Engineer: The target is a 2-methylisocitrate lyase-like PEP mutase family enzyme from Actinomycetes.

Target sequence: MLNARTDTYFGGVTGDPFDETVERALRYIEAGADCIFVPGVVEADTIRRLAAAIPAPLNIVAGLANTIDTLTLFSLGVTRVSLGGSLARAALSLVERAGRELLLSGTLGFLDGAISYAELQRRFDQ

Starting minibinder: GIIVLEDDSIYIRDPDTGKDIDVFNVNGDDDDVSPDDLPLNRAMAPVFARMFRWLQREEEKQQ

Here is the predicted structure of the unmutated complex.
């Protein structure tokens, strides 16, 4: 699957990037792209308009420029939702908070809600 | 949706509608993972994939 990315929403396009984005998407589709990826879009209404204007599957990354849930993104006409590095980022944020708590107070609050040690071992033995 | 693992990449796919969530990806070419994200994703992949394999098996038991 060829997923063609355009960065028109990251600046470098004077004014509203919508028309340039659609124009590039159409050229990519003619060149054989199977999916169009437009990172950096914030507004749900803009995403809906892009999905309507681009005659190919649309991929939107969530958790960076927007925090729109996946069901809402699909309802706007998005076909593929990607998280990029956000799962790793969320995990490392916990590690940072744990380090800071240990340095500041030495408490173990970062363990609240954690899977028990025994349960985690059982999951990883499989 | 259904949890799908392809090597260490993790998806939630709806086979009826074709809608797809790329939860975590270690490939750069045909997927939308930024080159900036790839080294971190690849470092975390063995751990995340093992957890999602466990989740996939648990969901299959609920069938």
């Amino acid at each position: 699957m060829l997923n063609a990315r355009t960065d028109t929403y990251f600046g470098g396009v004077t004014g509203d990037p919508f028309d340039e984005t659609v124009e590039r998407a159409l050229r990519y589709i003619e060149a054989g792209a199977d999916c169009i990826f437009v990172p950096g879009v914030v507004e749900a209404d803009t995403i809906r308009r892009l999905a309507a204007a681009i005659p190919a599957p649309l991929n939107i990354v969530a958790g960076l420029a927007n925090t729109i849930d996946t069901l809402t993104l699909f309802s706007l006409g998005v076909t593929r939702v990607s998280l990029g590095g956000s799962l790793a980022r969320a995990a490392l944020s916990l590690v940072e908070r744990a380090g800071r708590e240990l340095l500041l107070s030495g408490t173990l609050g970062f363990l609240d809600g954690a899977i028990s040690y025994a349960e985690l071992q059982r999951r990883f033995d499989q | 949706g259904i949890i799908v693992l392809e090597d260490d990449s993790i998806y939630i796919r709806d086979p009826d509608t074709g809608k797809d969530i790329d939860v975590f990806n270690v490939n750069g070419d045909d997927d939308d993972v930024s080159p900036d994200d790839l080294p971190l994703n690849r470092a975390m992949a063995p751990v995340f994939a093992r957890m999602f394999r466990w989740l996939q098996r648990e969901e299959e038991k609920q069938q």

Analyst: All structures and binding effects here come from computational prediction, not laboratory measurement.

Engineer: Binder Asp20, on the third strand, forms backbone hydrogen bonds with target Thr79 and Val81 and a salt bridge with Arg80. Does Asp20Glu help or hurt?

Analyst: Neither, in the prediction. Glutamate keeps those bonds and also lies against Arg80, so either acid seems to fit.

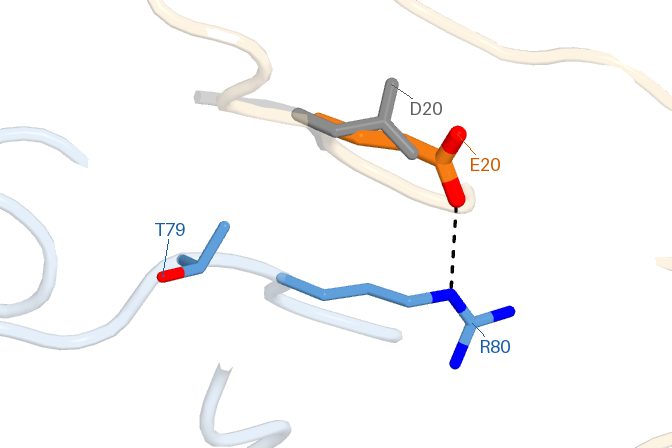
Asp20Glu beside Thr79 and Arg80, with the old side chain gray, the new one orange and target residues blue. Each close-up shows one of several predicted models, with close polar atoms joined by dashes; the text follows the consensus of the predictions, so the two can differ.

Engineer: In the binder's helix, Phe48 packs against target Leu87, Ala88 and Ala91, and Trp54 against Arg123. Is Phe48Leu with Trp54Asp worth synthesizing for tighter binding?

Analyst: No, it is predicted to bind far worse. Leu48 reaches only Leu87, while Asp54 still touches Arg123. Losing aromatic surface probably costs packing, though either replacement could be responsible.

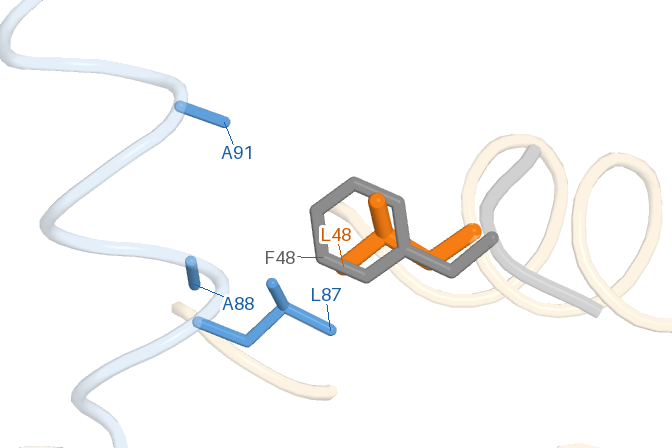
Phe48Leu with target Leu87, Ala88 and Ala91.

Engineer: The binder's helical Leu40 rests on target Ala88 and Leu92. Would Leu40Gln make a poorer binder?

Analyst: No, the model rates it about as good. Glutamine keeps only the Leu92 contact, and binder Phe24 leaves target Leu87, suggesting some slack in this packing.

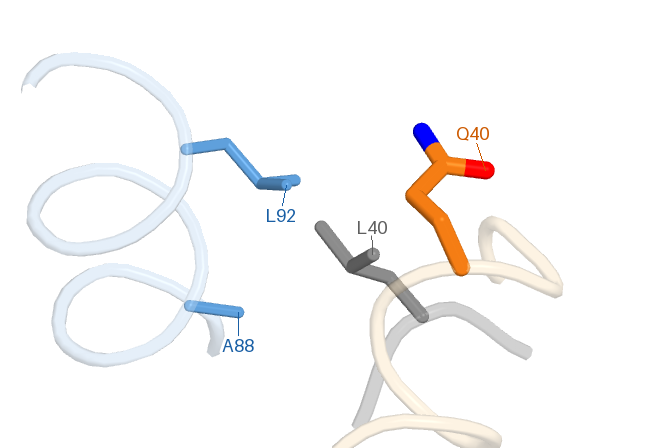
Leu40Gln with target Ala88 and Leu92.

Engineer: Asp31, in a binder loop, has a salt bridge with target Arg80. What does Asp31Pro do?

Analyst: It helps predicted binding, and this mutant becomes the working design. Proline sits against target Asn3 and Arg5, with a backbone hydrogen bond to Arg5. Binder Asp30 takes up Arg80, which Asp20 releases. The ring may steady the loop in a useful shape.

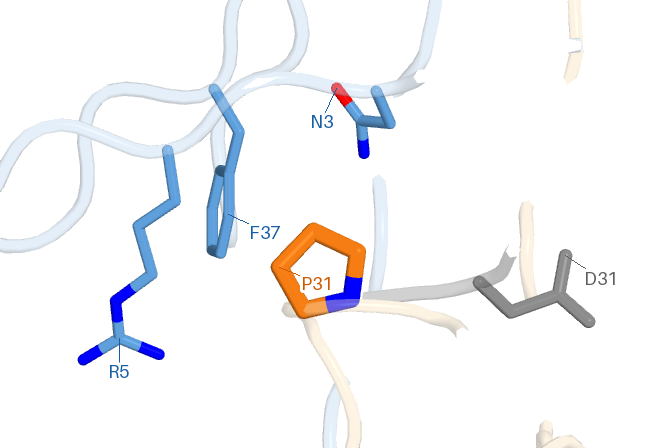
Asp31Pro near target Asn3, Arg5 and Phe37, with the old binder laid onto the new pose.

Engineer: Binder Asp20 still pairs with the target's backbone, and Phe24, on the same strand, touches target Leu87 and Ala88. Is Asp20Pro with Phe24Tyr worth making?

Analyst: No, predicted binding is far worse, and the model cannot place the binder reliably. Proline lacks the backbone NH used in strand pairing, a plausible cause, but tyrosine's part is unresolved.

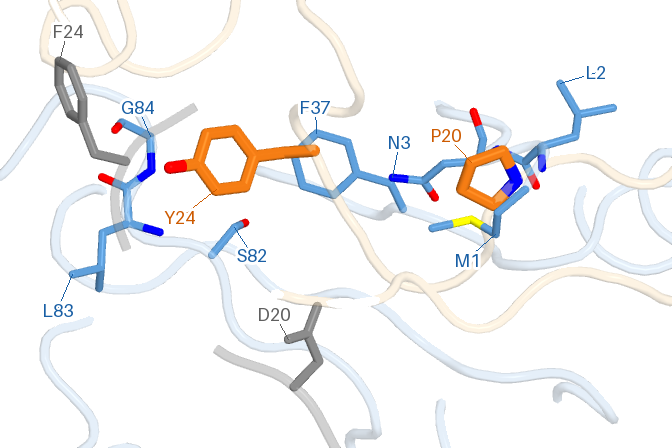
Asp20Pro and Phe24Tyr laid onto the earlier pose, with target residues including Phe37, Ser82 and Leu83.

Engineer: Suppose binder Phe48, over target Leu87, Ala88 and Ala91, becomes aspartate. Is Phe48Asp a poorer binder?

Analyst: Yes, a far poorer one by prediction, with no dependable placement. Swapping a large ring for a small charged group probably leaves this hydrophobic patch without a suitable partner.

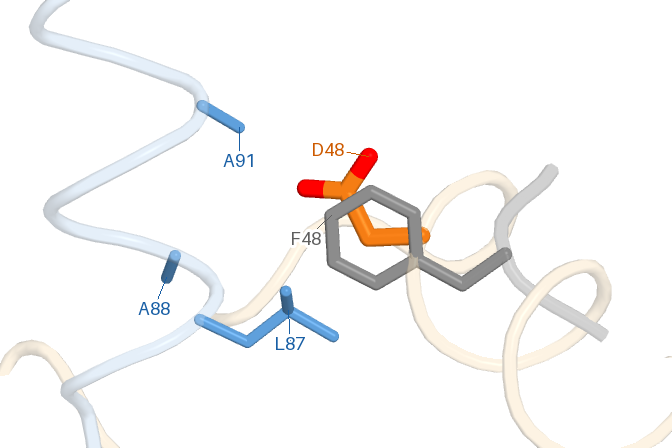
Phe48Asp with target Leu87, Ala88 and Ala91.

Engineer: The binder's loop residue Asp32 touches target Phe37 and hydrogen-bonds to Ser82, while its helical Val47 grazes Phe124. Does Asp32Tyr with Val47Thr help or hurt?

Analyst: It hurts predicted binding. Tyrosine spreads across target Asn3, Phe37, Asn59 and Arg80 but loses the Ser82 bond, and binder Pro31 leaves Arg5. Thr47 makes no lasting contact. The bulky ring may displace the loop, though neither replacement is isolated.

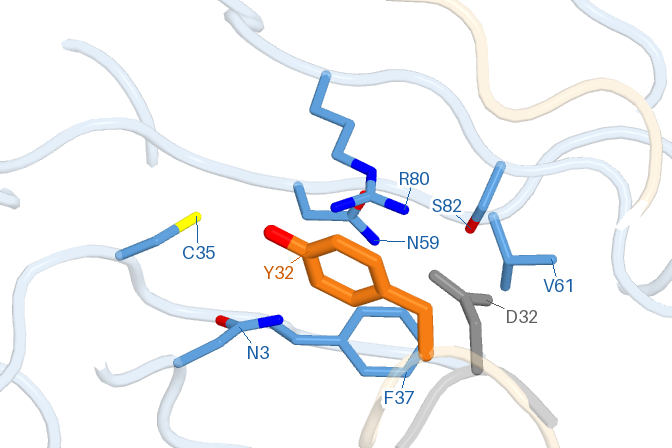
Asp32Tyr with target residues including Asn3, Phe37, Asn59, Arg80 and Ser82.

Engineer: Val23, on the binder's pairing strand, only brushes target Leu83, Gly84 and Leu87. Is Val23Leu worth synthesizing?

Analyst: No, it is expected to bind worse. Leucine still just brushes Leu83 and Leu87, and binder Phe24 loses Ala88. These small shifts explain little; valine's stronger preference for strands may matter.

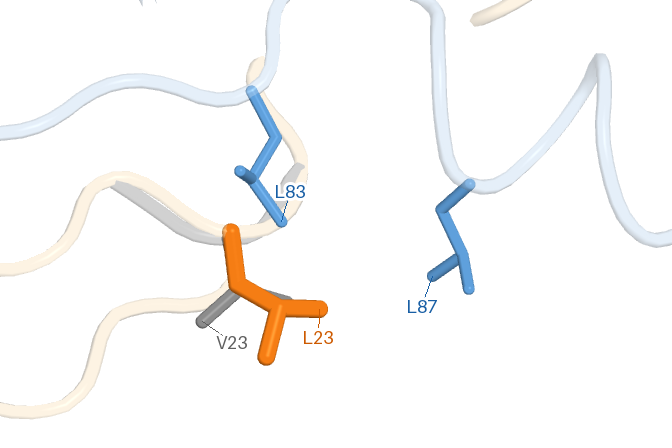
Val23Leu with target Leu83 and Leu87.

Engineer: Binder Asp22 pairs with the backbone of target Val81 and Leu83, lies against Arg80 and Ser82, and forms a salt bridge with Arg80. Would Asp22Glu weaken binding?

Analyst: No, it is modelled as about equal. Every contact survives, so there seems to be room for the longer acid.

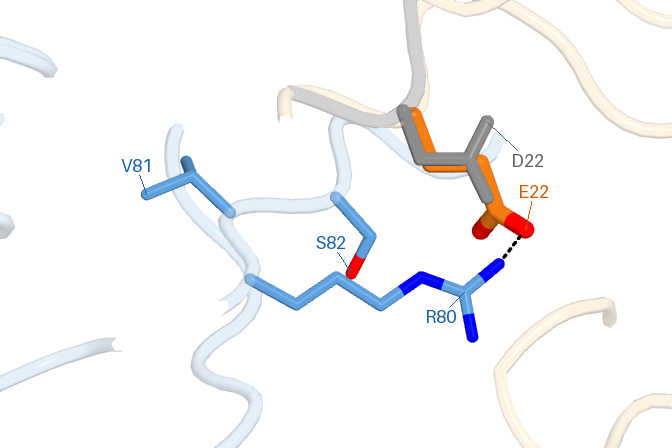
Asp22Glu with target Arg80, Val81 and Ser82.

Engineer: Binder Pro31 sits on target Asn3 and Arg5, while Pro35 in that loop has no lasting contact. How does Pro31Asp with Pro35Asp affect binding?

Analyst: It hurts, by prediction. Asp31 keeps the Arg5 backbone bond and touches target Phe37, but loses Asn3; Asp35 remains unengaged. Removing two prolines may loosen the loop, although their shares cannot be separated.

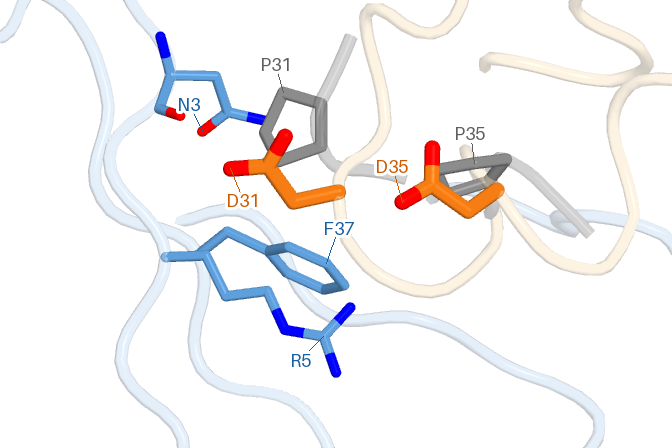
Pro31Asp and Pro35Asp, with target Asn3, Arg5 and Phe37.

Engineer: Lys19, on the binder's pairing strand, lies against target Phe74. Is Lys19Asp worth making?

Analyst: No, it is predicted to bind far worse. The binder shifts position, with Asp19 now meeting target Thr6, Asp7, Arg24 and Tyr28. Lysine's long carbon chain probably suits Phe74 better, and reversing the charge on an already acidic binder may contribute.

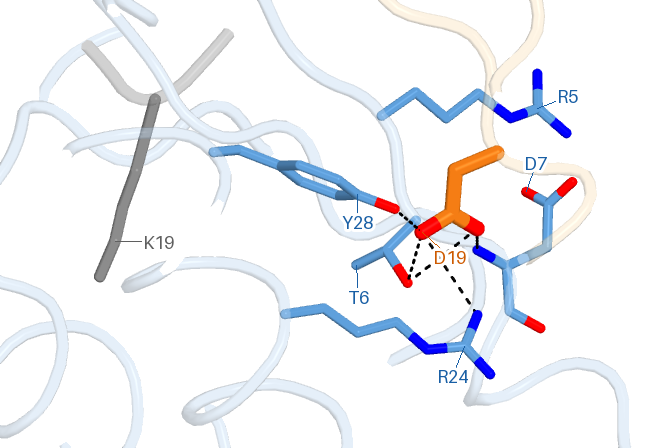
Lys19Asp near target Thr6, Asp7, Arg24 and Tyr28, with the old binder laid onto the new pose.

Engineer: Binder Phe24 contacts target Leu87 and Ala88. Would Phe24Leu give a poorer binder?

Analyst: No, predicted binding is about the same. Leucine holds no steady contact, but binder Asp37, Leu40 and Asn41 pick up target Gly85, Ala88 and Gly84 respectively, perhaps compensating.

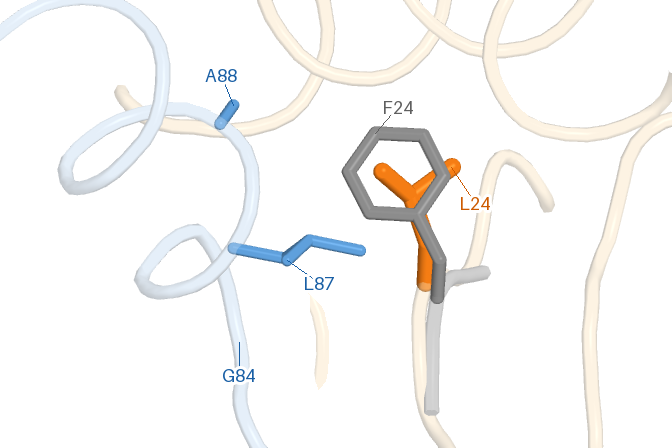
Phe24Leu with target Gly84, Leu87 and Ala88.

Engineer: Binder Asp20 pairs with target Thr79 and Val81, and Phe48 covers Leu87, Ala88 and Ala91. Does Asp20Ile with Phe48Met help or hurt?

Analyst: It hurts greatly in the prediction, leaving no trustworthy arrangement. Every mutant lacking Phe48 so far fares badly, which points to the ring, but isoleucine could also contribute.

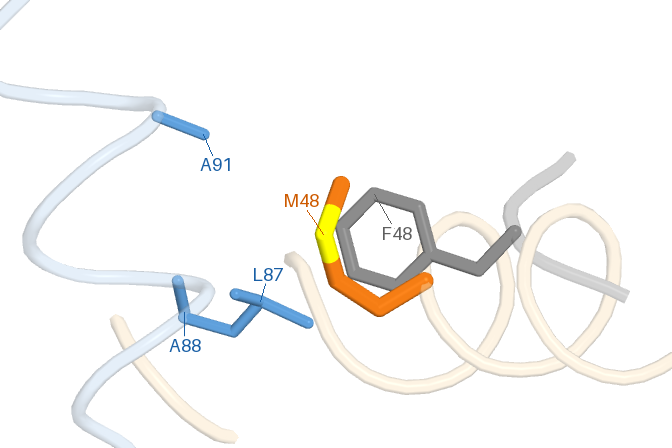
Phe48Met with target Leu87, Ala88 and Ala91.

Engineer: Binder Asp20 and Asp22 both pair with the target's backbone, and Asp22 also bridges to Arg80. Is Asp20Glu with Asp22Val worth synthesizing?

Analyst: Yes, likely so: predicted binding improves, and this becomes the working design, retaining Pro31. Both keep their backbone bonds. Glu20 now supplies a salt bridge to target Arg80, while Val22 packs against Arg80 and Ser82. Valine may stabilize the strand while glutamate covers the charge. Asp20Glu alone made little difference in the starting design, but no mutant isolates valine, so the credit goes to the pair.

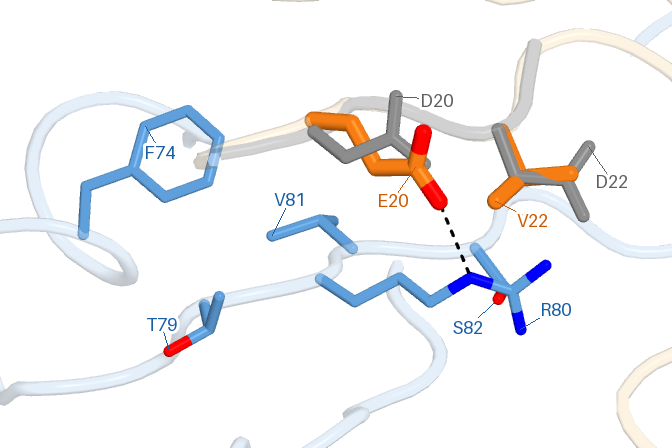
Asp20Glu and Asp22Val with target Phe74, Thr79, Arg80, Val81 and Ser82.

Engineer: The binder's loop residue Ser34 has no steady contact, and its helical Met44 skims target Ala88 and Ala91. Would Ser34Asp with Met44Phe bind more poorly?

Analyst: No, about as well, the model suggests. Phe44 packs against target Ala88 and Leu92, and Asp34 stays free. Binder Leu40 loses Ala88, and Asp32 loses its Arg80 bridge and Ser82 packing, so gains and losses may cancel.

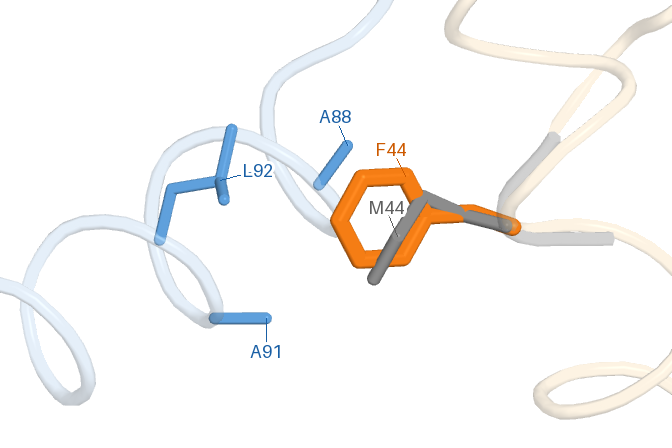
Met44Phe with target Ala88, Ala91 and Leu92.

Engineer: Binder Asp36, in the loop, makes no lasting target contact. Does Asp36Glu help or hurt?

Analyst: Neither, by prediction. Glutamate keeps the charge and finds no partner either, so little change makes sense.

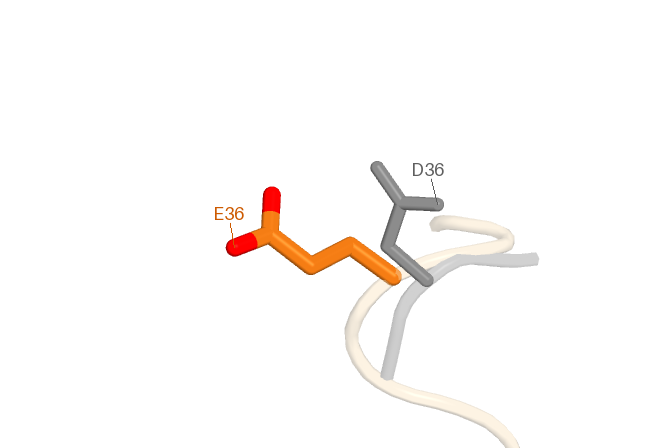
Asp36Glu, with no target residue near enough to draw.

Engineer: Binder Met44 still only skims target Ala88 and Ala91. Is Met44Phe worth making alone?

Analyst: Probably not; predicted binding looks unchanged. The ring again reaches Ala88 and Leu92, so added hydrophobic contact does not necessarily bring a benefit.

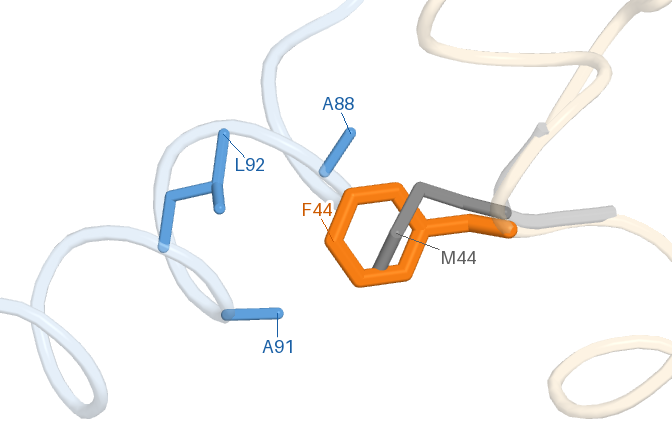
Met44Phe alone, with target Ala88, Ala91 and Leu92.

Engineer: Which design comes out best, and what does this target want?

Analyst: The best carries Asp20Glu, Asp22Val and Asp31Pro. It has a confidently modelled interface and is predicted to bind far better than the start.

Final sequence: GIIVLEDDSIYIRDPDTGKEIVVFNVNGDDPDVSPDDLPLNRAMAPVFARMFRWLQREEEKQQ

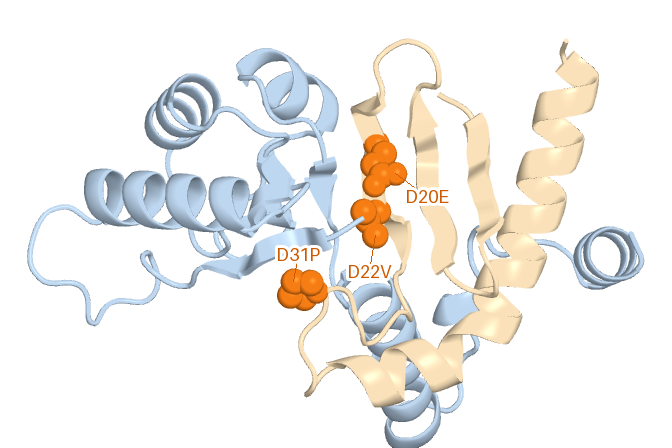
The final complex, with the target pale blue, the binder pale orange and side chains differing from the start as orange spheres.

Analyst: The predictions favor a binder strand whose positions 20 and 22 pair with the backbone of target Thr79, Val81 and Leu83, preferably as glutamate and valine together. Binder Lys19 and Ile21 lie against target Phe74, and valine is preferred to leucine at 23. In the loop, they favor Pro31 against target Asn3 and Arg5, flanked by Asp30 and Asp32, which join Glu20 around target Arg80.

On the binder's helix, they favor Phe48 over target Leu87, Ala88 and Ala91. Trp54 meets target Arg123, though its own contribution is unresolved. Binder positions 24, 34, 36, 40 and 44 tolerate some change without predicted gain.

The predictions argue against aspartate at binder position 19 or 48. Less certainly, since these come in pairs, they discourage proline in the pairing strand, a bulky ring at 32, nonaromatic hydrophobic residues at 48 and removing the loop's prolines.